# Side-chain choices in a nanobody against a DUF7734 protein

The target is a DUF7734 domain-containing protein from an unclassified Picosynechococcus, possibly one domain of it.

Target sequence: MTHQSTDFSRLAKHLEAYTRKYAHEVLLLHLGHGEIEDQIIIFKGFSSSLMQPTDYNPDNPVLAEMPILRIDRLQSPYNPNQPIFLEQNLSLEQMQQYLSDADIC

Starting nanobody: ELQLVESGGGLVQAGGSLTVSCAASGFTGPVFMQGWSRQAPGKERELVAYIFANGRIFYEDTVKGRFTISRDNAKNTLYLQMNSLKPEDTAMYYCARLERGPGNSMYWGQGTQVTVSG

Modelled complex:
């Protein structure tokens, strides 16, 4: 029961570490399960969900385990009106290879 | 009419303090993130401090411990308390707001000038 939150927390910390090492990059995670979607922005060692919790019940266990559908690498600063993509539609596996290549995990 | 209006900028000596505020009017949608960016002459606009919908707060490394962002929801007003100001903090400070809606929209105020001398 405690292992799942530890595994997710460790992944988030690795992605934050990546953005500390490459401070001019922003990672945008696209999560989804069924009709439920979320986006997580990660930059300069900081991460946060972009979706509004006021319309979302945090007690829903599906969101706590939402799969990562794809990851985008963007140039910092994040500008949703005119995003500058370095690379789009990375799988989690591809991103994990970048983390390994950078000696983060 | 949707408006973000910054105020409180001015001239202050190095080591001094200043609070800037941003009054929002006309907005009816939920906020994804809101905060402050700044632009010094000849430089690109950079993030300073942002509050996200989930309550998390981002601070740029060079302002951590010196600047504090806060929000008064009853007044629909965002604040940036700036302490221990340095000449490097001289910039136009812009309020920004990312709202949920069709296509998601980032809104900016016209800015308030902060000048740190000495």
């Amino acid at each position: 029961m405690t292992h799942q939150s530890t595994d997710f927390s460790r992944l988030a910390k690795h992605l934050e570490a990546y953005t500390r090492k490459y401070a001019h990059e922003v990672l945008l995670l696209h999560l989804g399960h069924g009709e439920i979607e979320d986006q997580i922005i990660i930059f300069k060692g900081f991460s946060s969900s972009l979706m509004q919790p006021t319309d979302y019940n945090p007690d829903n266990p599906v969101l706590a385990e939402m799969p990562i559908l794809r990851i985008d690498r963007l140039q910092s600063p994040y500008n949703p009106n005119q995003p500058i993509f370095l690379e789009q539609n990375l799988s989690l596996e591809q991103m994990q290879q970048y983390l390994s290549d950078a000696d983060i995990c | 009419e949707l408006q973000l209006v910054e105020s409180g900028g001015g001239l202050v000596q190095a080591g001094g303090s200043l609070t800037v505020s941003c009054a929002a009017s006309g907005f009816t949608g939920p906020v994804f993130m809101q905060g402050w960016s700044r632009q010094a002459p000849g430089k690109e606009r950079e993030l300073v401090a942002y509050i996200f919908a989930n309550g998390r707060i981002f601070y740029e490394d060079t302002v951590k411990g010196r600047f504090t962002i806060s929000r008064d929801n009853a007044k629909n007003t965002l604040y940036l308390q700036m302490n221990s100001l340095k000449p490097e903090d001289t910039a136009m400070y812009y309020c920004a707001r990312l709202e949920r809606g069709p296509g998601n929209s980032m809104y900016w105020g016209q800015g308030t000038q902060v000048t740190v001398s000495g």

The site comprises target strands bearing Ile41, Phe43 and Phe46, and loops bearing Lys44, Leu50, Met51 and Pro80. The nanobody's second binding loop, CDR2, covers the strands, while CDR1 and CDR3 meet the loops. Numbering is sequential along each chain, and residues are the binder's unless called the target's.

All structures, and all gains or losses in binding, are computed rather than measured. Each design is made from the baseline, the best sequence so far.

## Design 1

Q: Is my colleague right that Phe52Tyr with Arg56Tyr binds more poorly than the baseline?

A: Yes, binding is predicted to weaken. In the baseline's CDR2, Phe52 nestles among target Ile41, Phe43, Phe46, Ser48 and Leu50, while Arg56 hydrogen-bonds to the backbone of target Ser47. A hydroxyl may suit that largely oily patch poorly, but the variant cannot be placed reliably.

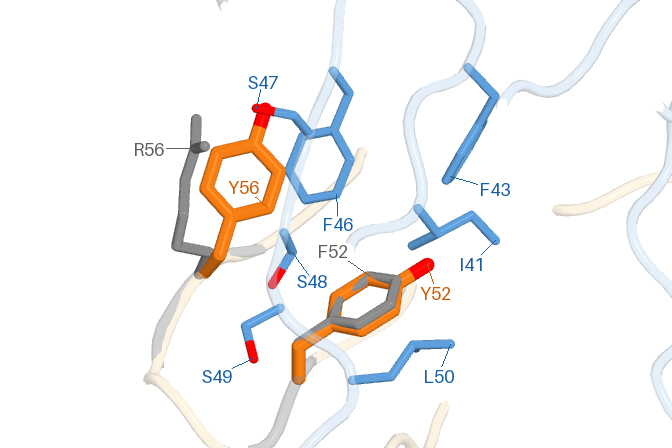
Phe52Tyr and Arg56Tyr overlaid near target Phe43, Phe46 and Ser47, with old side chains gray, new ones orange and target residues blue. Each close-up shows one of several predicted models, with close polar atoms joined by dashes; the text counts only contacts that most of the models share.

## Design 2

Q: If built, would Arg56Ala with Phe58Met beat the baseline?

A: Probably not; it is predicted to fall short. In CDR2, Arg56 and Phe58 both lie against target Phe46, and Phe58 also meets target Phe43 and Lys44. The new contacts are uncertain, but losing a long side chain and a ring may uncover this surface.

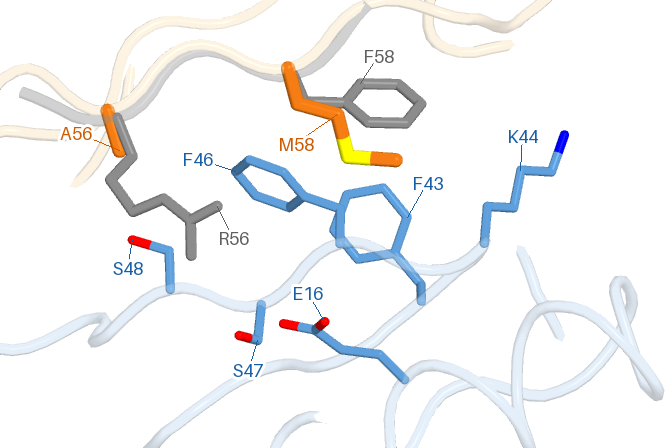
Arg56Ala and Phe58Met overlaid near target Phe43, Lys44 and Phe46.

## Design 3

Q: Can Phe58Tyr with Ser105Asp be regarded as beneficial?

A: No, the pair is predicted to be detrimental. It adds a hydroxyl to a contact ring and a charge where CDR3 grazes target Asn81. Without a dependable structure, the cause stays open.

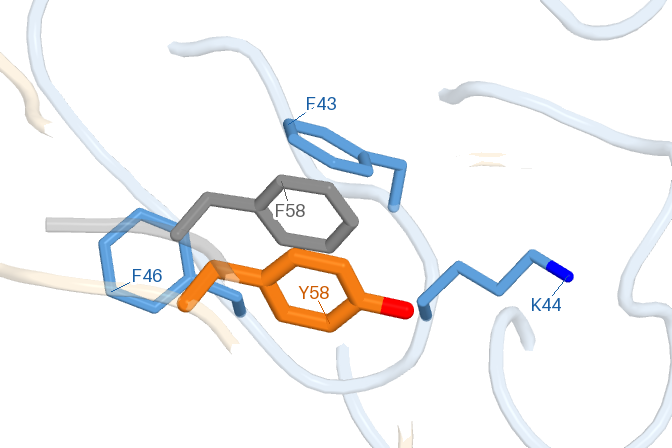
Phe58Tyr beside target Phe43, Lys44 and Phe46.

## Design 4

Q: Assume Ala53Gly and Phe58Tyr are introduced. Is binding predicted to drop?

A: Yes, it is. Ala53 only brushes target Met51 and Pro53. Glycine might loosen CDR2, or tyrosine might fit poorly beside target Phe43, though the variant's placement is uncertain.

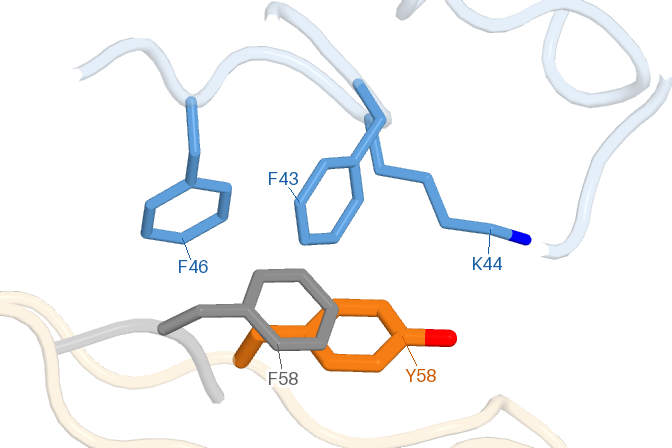
Phe58Tyr with target Phe43, Lys44 and Phe46.

## Design 5

Q: Does Val31Thr with Phe52Leu bind more poorly, as my colleague thinks?

A: Yes, according to the prediction. Val31 in CDR1 has no lasting target contact, so suspicion falls on losing the central Phe52 ring. No trustworthy pose confirms this.

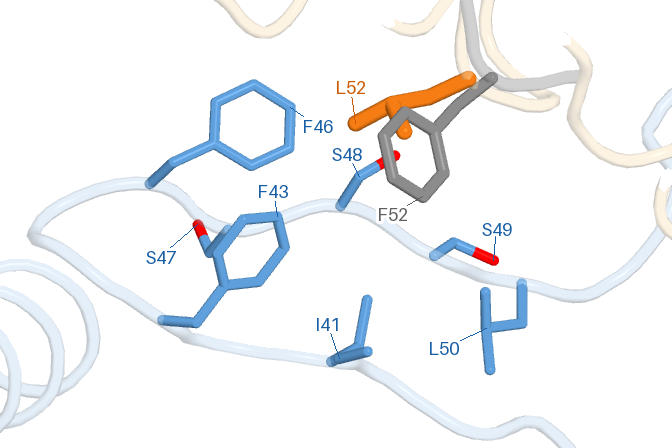
Phe52Leu overlaid near target Ile41, Phe43 and Phe46.

## Design 6

Q: Would a variant with Pro30Asn and Phe32Ala outdo the baseline?

A: Most likely, yes, by a large predicted margin. In CDR1, position 30 makes no steady contact before or after. Ala32 keeps Phe32's contact with target Leu50 but gives up target Met51.

CDR3 gains contacts: Leu98 meets target Leu50, Arg100 meets target Met51, and Asn104 hydrogen-bonds to target Gln39. Removing the ring may let this loop approach, although replacing proline could also matter. Both substitutions enter the baseline.

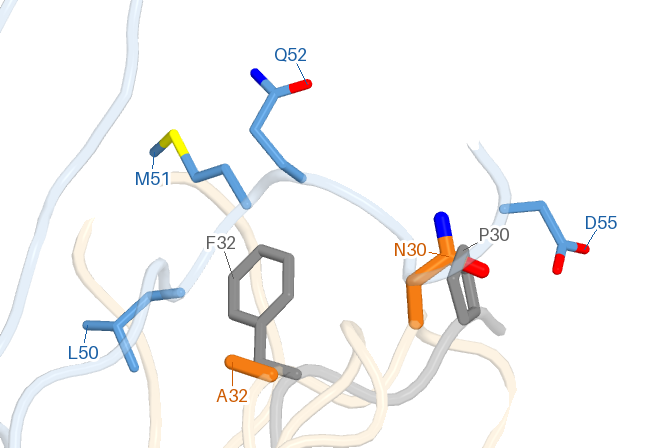
Pro30Asn and Phe32Ala with target Leu50 and Met51.

## Design 7

Q: Can Phe52Leu with Ile57Val be considered helpful?

A: No, predicted binding is far weaker. Ile57 in CDR2 merely skims target Phe46, whereas Phe52 spans the hydrophobic patch. Leucine may be too small to replace it, but the new arrangement is unresolved.

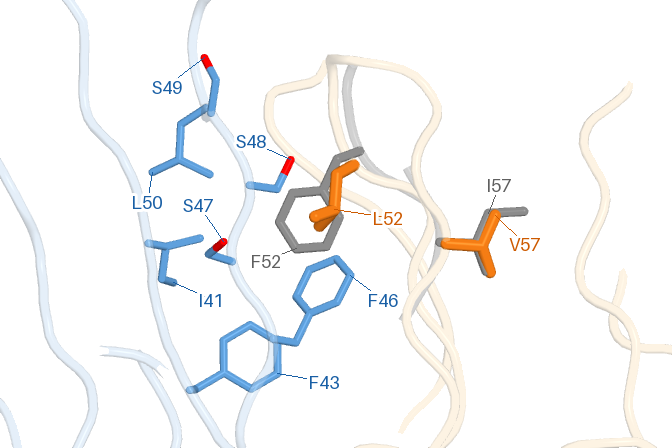
Phe52Leu and Ile57Val overlaid near target Phe43, Phe46 and Leu50.

## Design 8

Q: Suppose Asn54Leu and Met106Asn are made. Is binding expected to fall?

A: Yes, a steep fall is predicted, with no reliable pose. Leucine cannot supply Asn54's side-chain hydrogen bond from CDR2 to target Ser48. In CDR3, polar asparagine may replace Met106 poorly against target Pro80. Either could be responsible.

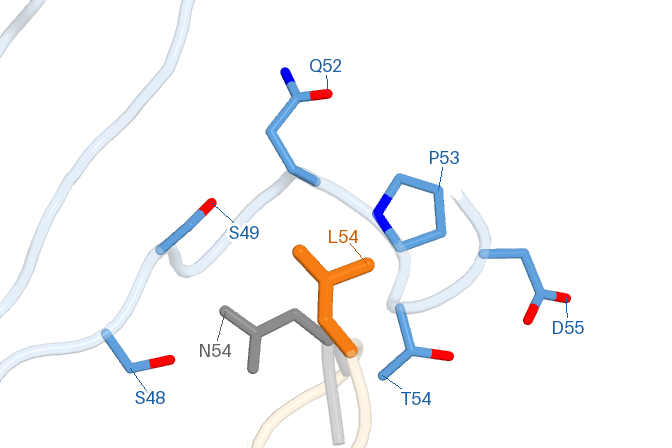
Asn54Leu overlaid near target Ser48 and Thr54.

## Design 9

Q: My colleague expects Phe58Tyr with Arg100Lys to weaken binding. Do you agree?

A: Yes, modelled binding is weaker, and the nanobody shifts. Lys100 trades Arg100's contacts with target Met51 for hydrogen bonds to target Thr54 and the backbone of target Ser49 and Gln52. Tyr58 loses target Phe43, and Phe52 loses target Ile41 and Leu50. The new bonds apparently do not repay the lost packing.

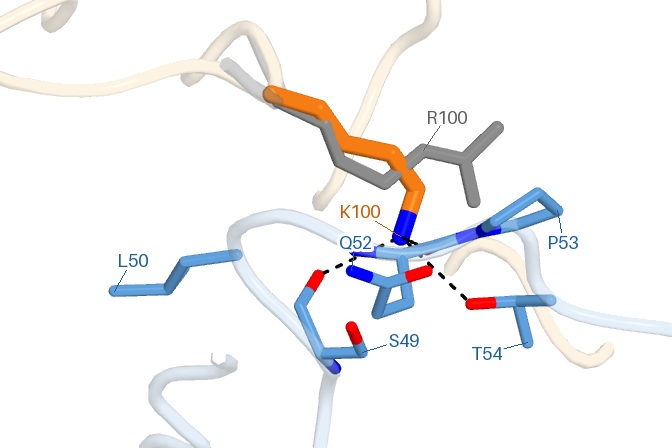
Arg100Lys overlaid near target Ser49, Gln52 and Thr54.

## Design 10

Q: If built, would Phe52Leu with Arg100Tyr surpass the baseline?

A: Probably not; it is predicted to fall far short. Arg100 rests against target Leu50 and Met51 and hydrogen-bonds to the latter's backbone. A rigid tyrosine may not reproduce this, and the Phe52 ring is gone too. The resulting contacts are uncertain.

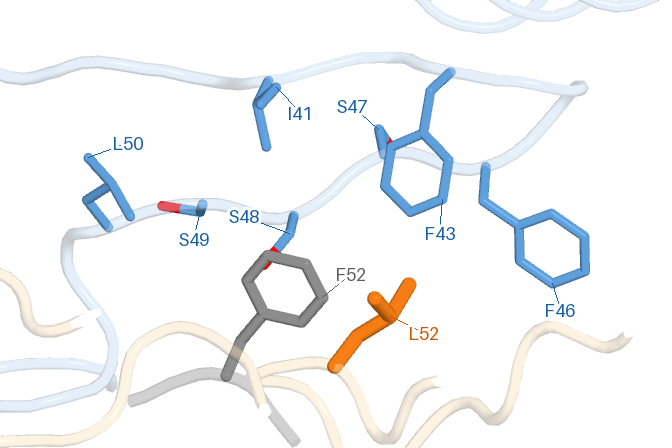
Phe52Leu among target Ile41, Phe43 and Leu50.

## Design 11

Q: Can Met33Ile with Ile57Phe be counted as beneficial?

A: No, the pair is predicted to be very harmful. Met33 in CDR1 lightly contacts target Leu50 and Tyr78, and Ile57 is similarly marginal. The variant has no dependable pose, and these faint contacts do not explain the loss.

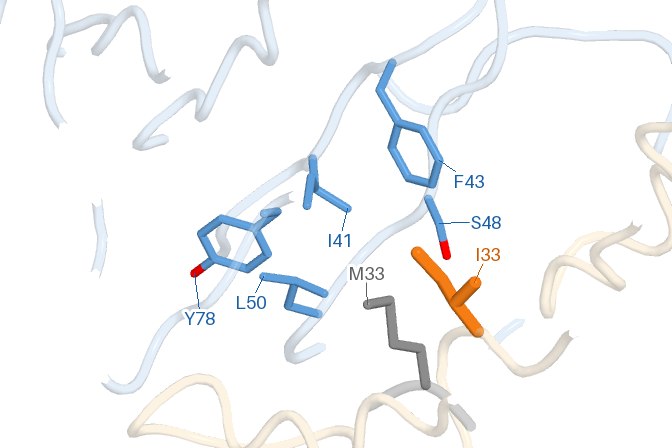
Met33Ile near target Leu50 and Tyr78.

## Design 12

Q: Assume Ala32Leu and Ser105Thr are introduced. Is binding predicted to drop?

A: No, it is predicted to rise. Leu32 keeps target Leu50 and adds target Met51, plausibly a good hydrophobic match. Thr105 grazes target Pro80 as well as Asn81, and Asn104 gains a hydrogen bond to target Tyr78. Neither substitution can be credited alone, and both join the baseline.

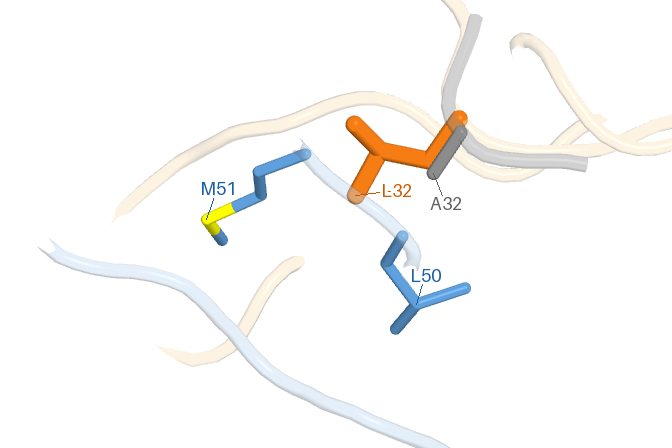
Ala32Leu beside target Leu50 and Met51.

## Design 13

Q: Is my colleague right that Leu32Gly with Phe52Tyr binds less well?

A: Yes, far less well in the prediction. Glycine removes the side chain covering target Leu50 and Met51, while tyrosine brings a polar group to the adjoining patch. Both could hurt, though the variant cannot be positioned with confidence.

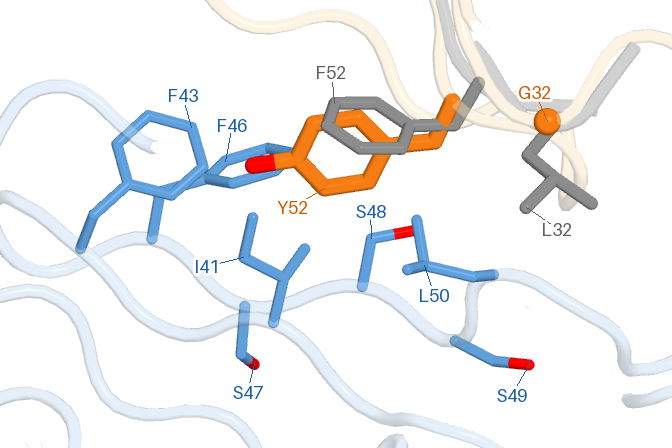
Leu32Gly and Phe52Tyr overlaid near target Phe43, Phe46 and Leu50.

## Design 14

Q: Would a variant with Leu32Ala and Phe58Tyr beat the baseline?

A: Probably not; computed binding is much weaker. The nanobody shifts, and Ala32 exchanges hydrophobic contacts for a backbone hydrogen bond to target Ser48. Tyr58 and Phe52 lose the same partners as in design 9, and Asn54 loses its hydrogen bond. A new salt bridge from Arg56 to target Glu16 seems insufficient compensation.

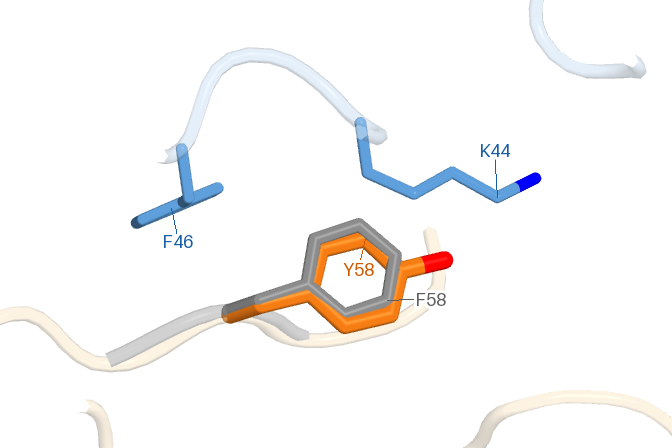
Phe58Tyr overlaid near target Lys44 and Phe46.

## Design 15

Q: Can Leu32Phe with Phe58Tyr be regarded as an improvement?

A: No, a large loss is predicted, and the pose is uncertain. Phe32 reaches target Leu50 and Met51 in the starting nanobody, just as Leu32 does in the baseline. Its bulk might hinder CDR3, but Tyr58 could equally explain the result.

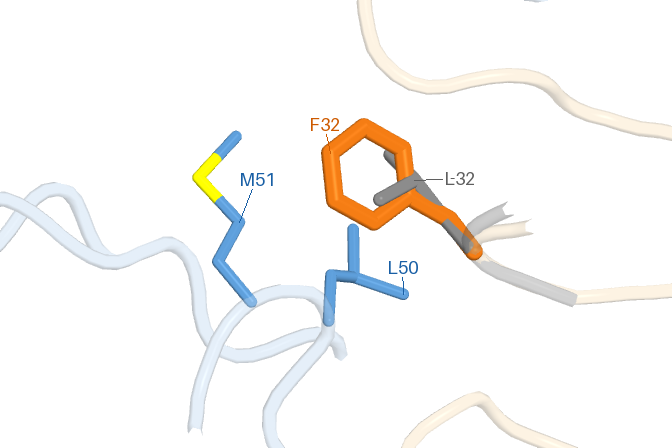
Leu32Phe overlaid near target Leu50 and Met51.

## Design 16

Q: Suppose Leu32Ala and Ala53Ser are made. Is binding expected to decline?

A: Yes, a sharp decline is predicted. Ala53 only brushes target Leu50, whereas Ser53 hydrogen-bonds to target Ser48, Ser49 and Thr54 in a shifted pose. However, position 32 loses target Met51, Phe52 loses target Ile41 and Leu50, and Asn54 loses its bond to target Ser48. Again, added polar contacts seem not to offset displaced packing.

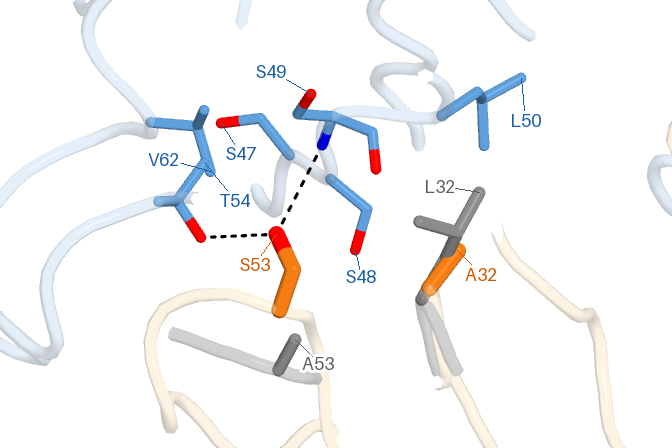
Leu32Ala and Ala53Ser overlaid near target Ser48, Ser49 and Thr54.

## Design 17

Q: Does Arg100Ser with Asn104Ser weaken binding, as my colleague suspects?

A: Yes, the predicted loss is large. Arg100's contact with target Met51 and Asn104's hydrogen bonds to target Gln39 and Tyr78 disappear, and Leu98 leaves target Tyr78. Neither serine makes a steady contact, probably because each is too short.

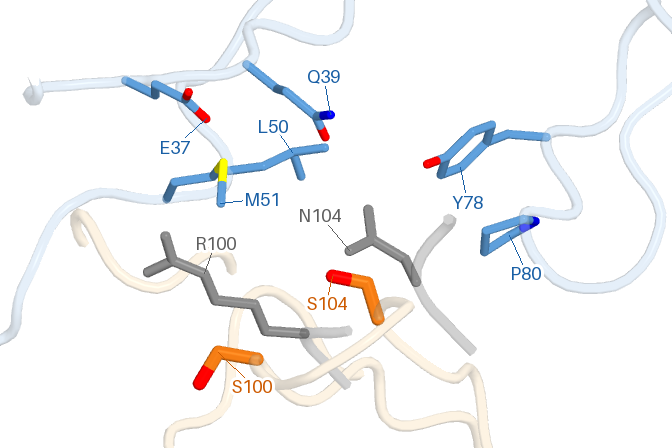
Arg100Ser and Asn104Ser with target Gln39, Met51 and Tyr78.

## What this target wants

The best overall is design 12, predicted to bind far better than the start, with a confidently modelled interface. Relative to the start, it carries Pro30Asn, Phe32Leu and Ser105Thr.

Final sequence: ELQLVESGGGLVQAGGSLTVSCAASGFTGNVLMQGWSRQAPGKERELVAYIFANGRIFYEDTVKGRFTISRDNAKNTLYLQMNSLKPEDTAMYYCARLERGPGNTMYWGQGTQVTVSG

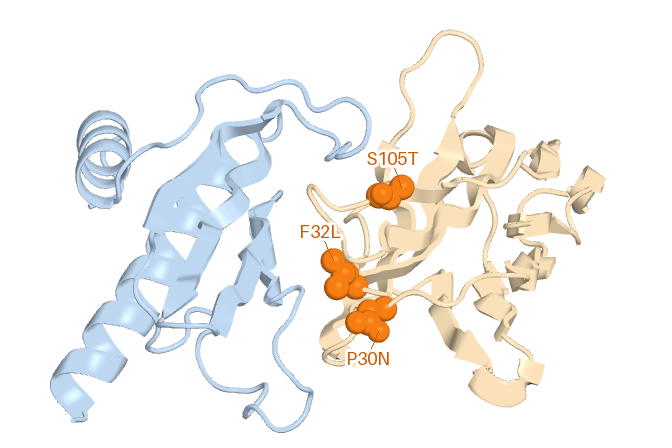
The final complex, with the target pale blue, the binder pale orange and side chains that differ from the start as orange spheres.

The predictions favor an aromatic core, with Phe52 and Phe58 against target Phe43 and Phe46, supported by framework Leu47. Polar side chains border it: Asn54 bonds to target Ser48, Arg56 to the backbone of target Ser47, and Glu60 pairs with target Lys44.

Over target Leu50 and Met51, they favor a medium-sized aliphatic residue such as Leu32. In CDR3, they favor hydrophobic Leu98 and Met106 against target Pro80, the long Arg100 against target Met51, and the Asn104 amide bonding to target Gln39 and Tyr78.

Substitutions come in pairs, so individual effects remain inferences. With that caution, the predictions argue against replacing either core phenylalanine, even with tyrosine, shortening positions 100 and 104 together, or gaining hydrogen bonds at the cost of the packing around Phe52.